# Designing an antibody Fv against a Nocardia DUF4280 protein

The target is a DUF4280 domain-containing protein from Nocardia.

Target sequence: MAKVLVASARLSCGPVPPHGPITVTATAALTVDGNPVLVVADFARAVLACGVQPPSKPCTKLLPFTAGVSTVLTVGGQPVVLASAVAQTDATAANGGAFTVTAPGQTILDSK

Starting heavy (HC) and light (LC) chains, each numbered sequentially: VH: QVQLVQSGAEVKKPGASVKVSCKGSGYTFTDDFIHWVRQAPGQRLEWIGEIYPKYGITKYNQKFKGRVTLTVDISASTAYMELSSLRSEDTAVYYCARVPADRTEDKPKVIWGQGTLVTVSS VL: DVVMTQSPLSLPVTPGEPASISCRSSQSLVDDNGYNWLNWYLQKPGQSPQLLIYGASNRASGVPDRFSGSGSGTDFTLKISRVEAEDVGVYYCMQSDDSPLTFGQGTKVEIK

Backbone model:
């Protein structure tokens, strides 16, 4: 059981600076307190603002989730993404490129 | 004047370990990545791995994983590379290099240590 | 591992003449934003390597404008418009698109 991510979630491309925020536009109609849930398909267009700079490769894209996608809750045929989600980025720098949830954006709805 | 100064040359027997130091000065040591690269005689440069000193986060070339350990002593502004189970093929010059983690300058400034010769012979 | 292949491996040049070095990668080095994760280093005799070019075409700090890089995807070129005596050494391409970071064989440039 983990919290469902919503549009106001705070997401990052890594656990430490200089990683930066991930912005995801929600498409689902389902809301929690007026906040749309995030589904897997929403992350295909995620915008990464990684602070790692050349010549080191920053996070430019999120790789597919390997965990933390709901097995029971879908919206429009798309699974919702949970605060337990695991994914790497394409970065090669030592500070680690890993999908990081600092806040799920809501406290009411959990899923498996 | 940004500098990386490495420890002196080493002669080792097969099966031993070596620990090379890399001391940074003239910049905030914790803010940038430290890479380790080696060059055997007449061979290309070979990446060993990197460390982010501020958080101690490492990445290794899988060729060396299990034999190499990268560490830092933040209070001494020093990075270390330890290579174990040495063999003659490990004879090389070992370099550390500072690579900017974020943009603090108009153009990136990559700074290399002077190199440390490690000779492995019986 | 991404294999980097340089040609020529030896390049004798006459001072004042142009020089050109080719680098080919076993996979594309261009990211989703169009950036090429290809770098060029020079190792002068008895010295540590120094960064010349990052992102295929951007000169690093302190690098003279007679050095230029070009190419995209899998094929890259370093050019020296007028070779000077101080340009002798071994030139390496290096990719930072995928881990582990890998170098080409090197091209030895020397005055004939």

All structures and binding effects here are model predictions, and experiments might show something different.

## Contacts with target T60 and P18

The first variant changes N to R at LC position 33, in CDR-L1. Against its parent, the starting design, it ties on predicted affinity. N33 only grazes target T60, whereas the longer arginine rests against it. The closer contact brings no evident benefit, and the parent stays.

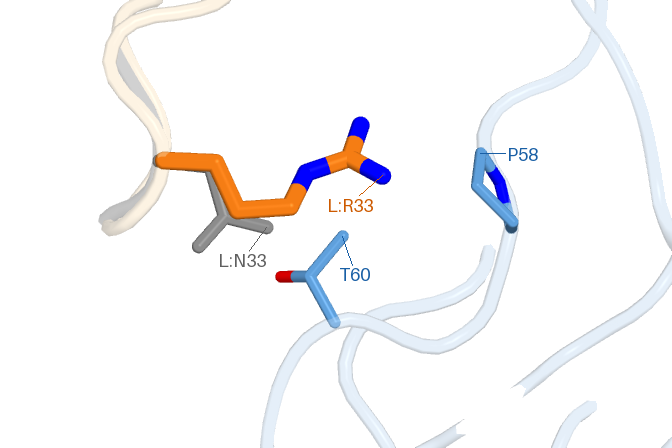
N to R at LC position 33, with the old side chain in gray, the new one in orange, and target P58 and T60 in blue. The close-ups each come from a single predicted structure, whose polar contacts are dashed; some don't hold up in repeat predictions, and the text doesn't count them.

Changing D to Y at HC position 102, in CDR-H3, leaves predicted binding about the same. The aspartate lies against target P18, and the tyrosine reaches both P17 and P18. Aromatic rings often pair well with prolines, but the wider contact earns nothing here, so D102 remains.

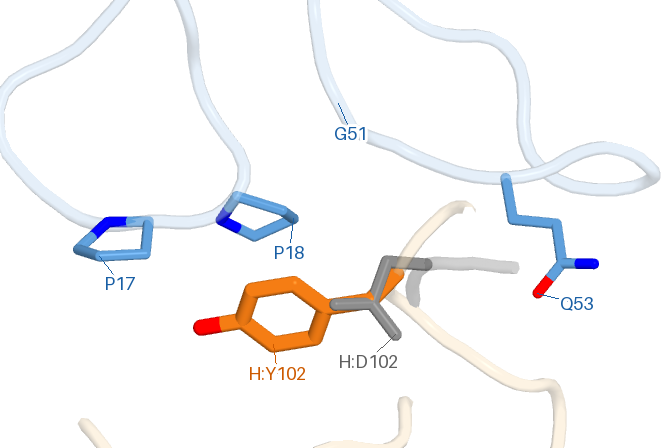
D to Y at HC position 102, with target P17, P18, G51 and Q53.

## Around target T92 and Q53

When introduced into CDR-H2, K to R at HC position 59 has little effect on modelled binding. The lysine hydrogen bonds to the backbone of target A91 and T92 and lies along T92, A93 and A94. Arginine keeps only the nonbonded contact with T92, which suggests that the lysine's hydrogen bonds add little net stability. The parent is retained.

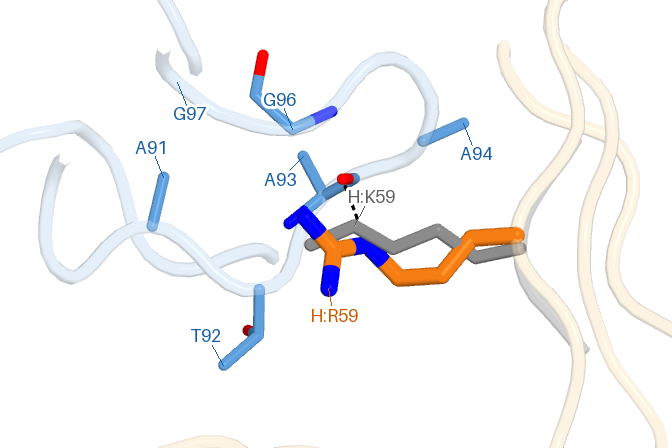
K to R at HC position 59, with target A91 through A94, G96 and G97.

With S to L at LC position 99, in CDR-L3, binding rises, according to the model. Serine scarcely reaches target T92, while leucine settles against it, plausibly covering the threonine's methyl group with nonpolar surface. LC L101 also meets T92 and HC Y52 meets target A94, although HC K59 loses its hold on T92. This variant becomes the parent.

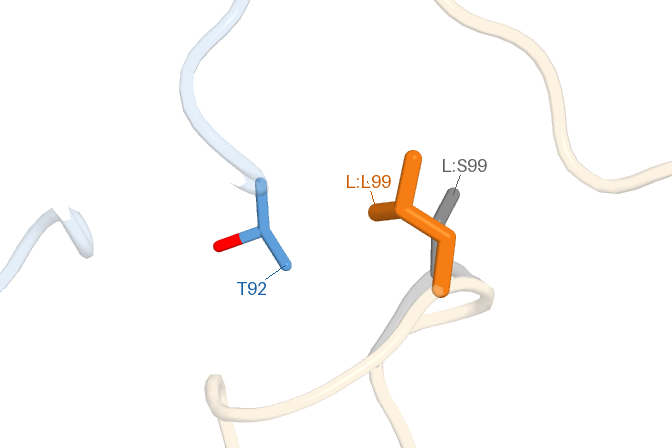
S to L at LC position 99, with target T92.

The next variant, R to K at HC position 103, matches the new parent in predicted affinity. The arginine lies against target Q53 and hydrogen bonds to it through its own backbone, whereas lysine only brushes it. That contact appears dispensable, at least while the positive charge is preserved. R103 stays.

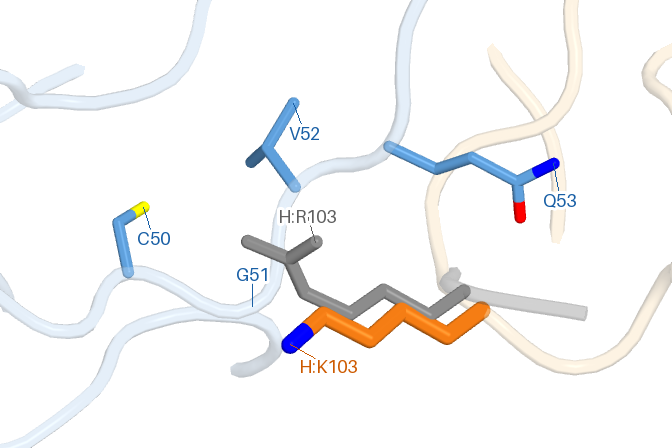
R to K at HC position 103, with target C50, G51, V52 and Q53.

Substituting S to A at LC position 96 leaves computed binding essentially unchanged. Removing the hydroxyl removes a hydrogen bond to the backbone of target P55, while the bond from the residue's own backbone to target T92 survives. A hydrogen bond must compete with water, which may explain why this one is worth so little. The substitution is not carried forward.

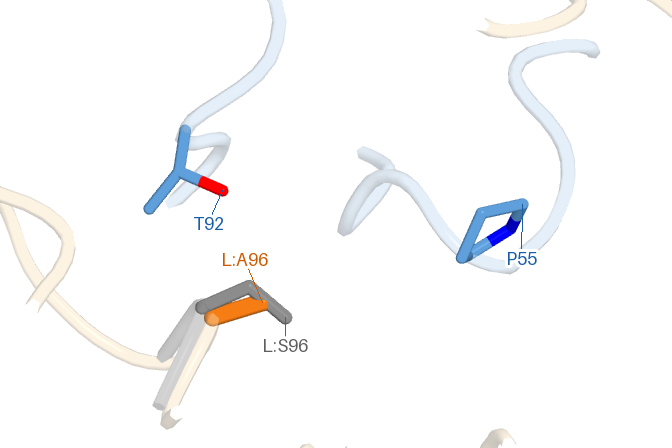
S to A at LC position 96, with target P55 and T92.

## The HC surface facing target A93 and A94

Placed in CDR-H1, F to M at HC position 33 severely impairs predicted binding. The phenylalanine spans two target loops, touching S56 in one and A93, A94 and N95 in the other. Methionine reaches only the two alanines, and among the shifts nearby, HC Y55 parts from target P17. A flexible hydrophobic chain seems unable to replace the broad, rigid ring, and the parent keeps F33.

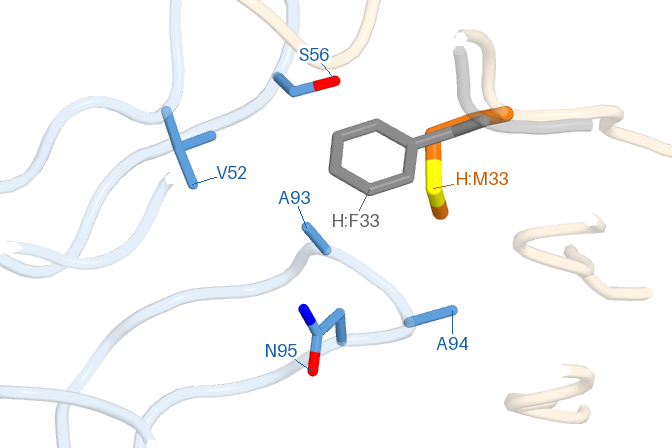
F to M at HC position 33, with target V52, S56, A93, A94 and N95.

With E to M at HC position 50, in CDR-H2, modelled binding drops sharply. The glutamate sits against target A93 and A94 and hydrogen bonds to the backbone of A94. Methionine is similar in length but lacks the carboxylate, so losing that bond is a possible cause. The variant cannot be placed reliably on the target, however, and its contacts are unknown. E50 is retained.

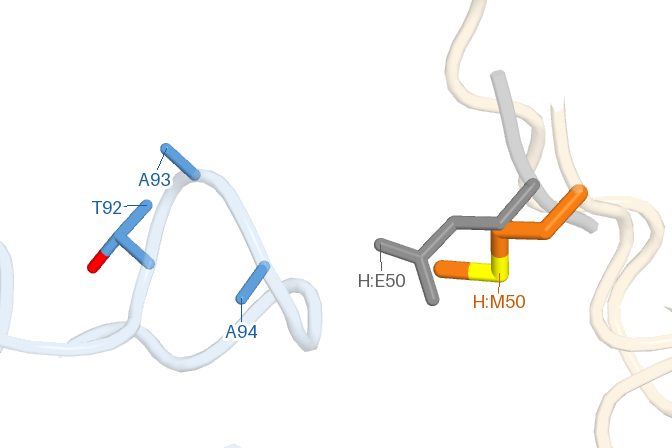
E to M at HC position 50, with target T92, A93 and A94.

Against the parent, the variant with F to T at HC position 33 loses heavily on predicted affinity. Where the ring bridges two loops, the small threonine makes only a glancing contact with target A94. HC Y52 also loses its hydrogen bond to the backbone of target P17. Together with the methionine result, this suggests that the site needs the size and flat shape of the ring. F33 again stays.

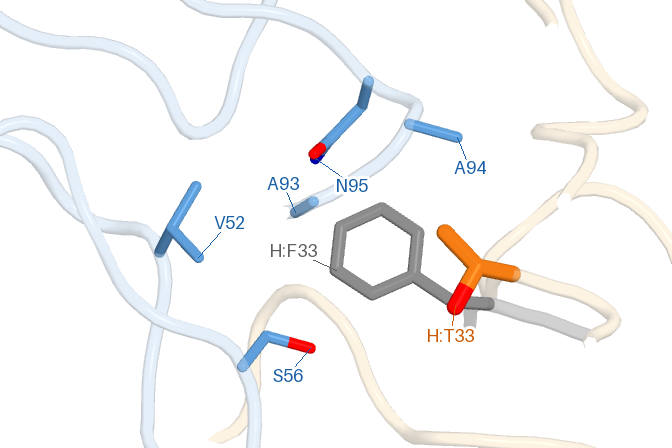
F to T at HC position 33, with target V52, S56, A93, A94 and N95.

## Along CDR-H3

Changing T to G at HC position 104 leaves expected binding much as it was. Threonine makes only marginal contact with target Q53, and glycine has no lasting contact at all. There is apparently little for this side chain to contribute, and the parent is kept.

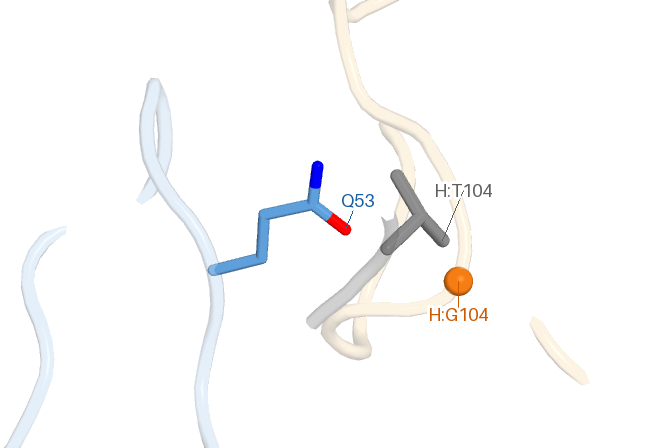
T to G at HC position 104, with target Q53.

Introducing V to Y at HC position 99 improves predicted binding. Both side chains lie against target P55, but the tyrosine offers an aromatic face to the proline ring. Its neighbours gain contacts too: HC P100 with target Q53, HC P108 with P54, and HC V110 with P55. Although LC Y35 loses target P54 and LC L101 loses T92, the larger residue may seat CDR-H3 more snugly. This variant, which also carries LC L99, becomes the parent.

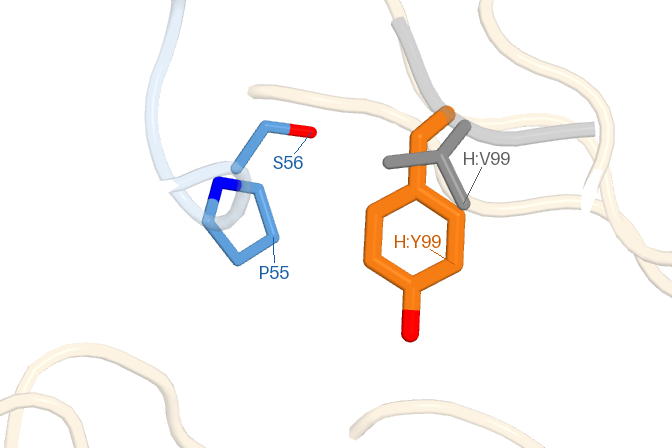
V to Y at HC position 99, with target P55 and S56.

With D to K at HC position 102, binding rises in the model. Lysine touches target P18, as aspartate does, and forms no salt bridge, so its own contacts do not explain the gain. Elsewhere, HC Y52 and I57 gain target V16 and the backbone of HC T104 hydrogen bonds to target Q53, while some contacts with target V52, S56 and A94 lapse. Tyrosine also removes the negative charge yet gives no benefit, so the positive charge or flexibility of lysine may matter, though the two variants have different parents. K102 is carried forward.

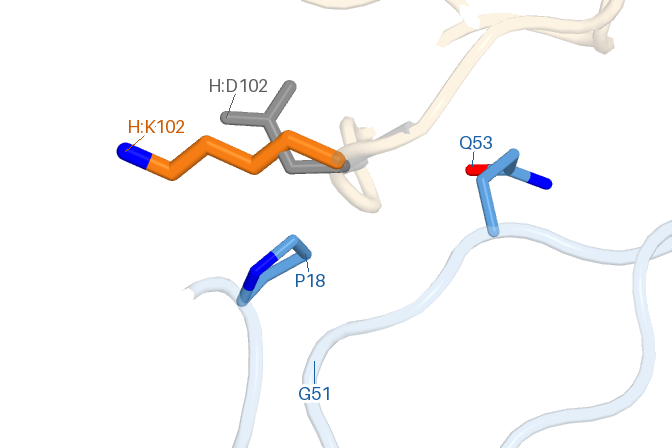
D to K at HC position 102, with target P18, G51 and Q53.

The variant with A to G at HC position 101 ties with this parent on computed affinity. Either residue makes the same backbone-to-backbone hydrogen bond with target Q53. That bond needs no side chain, which probably explains why the methyl group can be spared. The parent keeps A101.

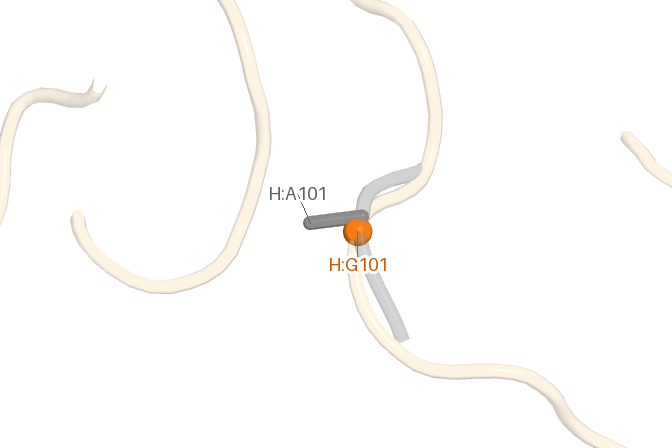
A to G at HC position 101, with no target residue near enough to be drawn.

Substituting P to L at HC position 108 greatly weakens predicted binding. The proline nestles against target Q53, P54 and P55, whereas leucine holds no stable contact. Other contacts rearrange, with HC P100 losing target Q53 and HC Y52 no longer resting against V16 and P17. Proline's compact ring restricts the backbone, so it may both fit this surface and hold the loop in shape. P108 is retained.

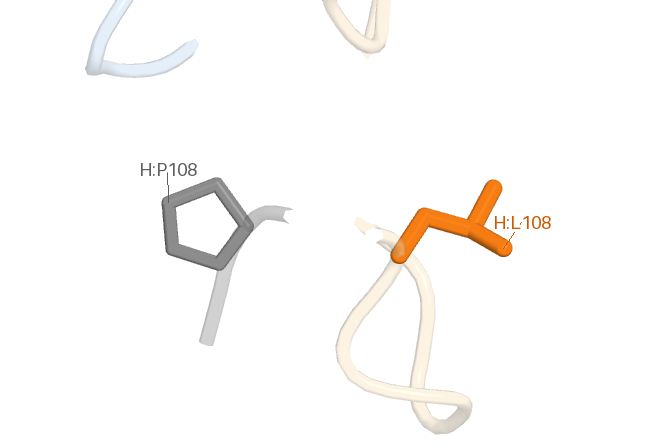
P to L at HC position 108, with the old binder laid onto the new pose and no target residue near enough to be drawn.

## The whole interface

The best design combines S to L at LC position 99, V to Y at HC position 99 and D to K at HC position 102. It is predicted to bind far better than the starting design, and its interface is modelled with confidence.

Final sequence: VH: QVQLVQSGAEVKKPGASVKVSCKGSGYTFTDDFIHWVRQAPGQRLEWIGEIYPKYGITKYNQKFKGRVTLTVDISASTAYMELSSLRSEDTAVYYCARYPAKRTEDKPKVIWGQGTLVTVSS VL: DVVMTQSPLSLPVTPGEPASISCRSSQSLVDDNGYNWLNWYLQKPGQSPQLLIYGASNRASGVPDRFSGSGSGTDFTLKISRVEAEDVGVYYCMQSDDLPLTFGQGTKVEIK

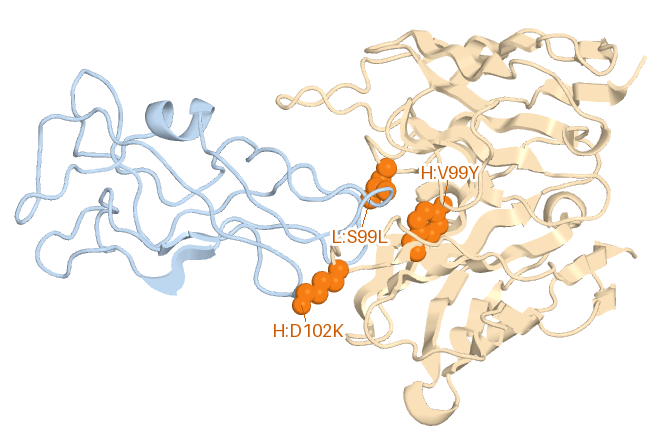
The final complex, with the target in pale blue, the binder in pale orange and the side chains that differ from the start as orange spheres.

The predictions favor a binder that fits rings and nonpolar side chains against this target's proline- and alanine-rich loops while hydrogen bonding to their backbone. The interface depends most clearly on an aromatic ring at HC 33 between target S56 and A93 through N95, a glutamate at HC 50 for the backbone of target A94, and a proline at HC 108 against target Q53 through P55. It benefits from leucine at LC 99 beside target T92, tyrosine at HC 99 against target P55, and lysine at HC 102 near target P18.

LC 33 and 96 and HC 59, 101, 103 and 104 tolerate the substitutions tried without gaining from them, so adding or removing a contact is a poor guide by itself. The changes to avoid are those that replace HC F33 with a smaller or more flexible residue, strip the carboxylate from HC E50, or give up the ring of HC P108, even when the replacement is hydrophobic.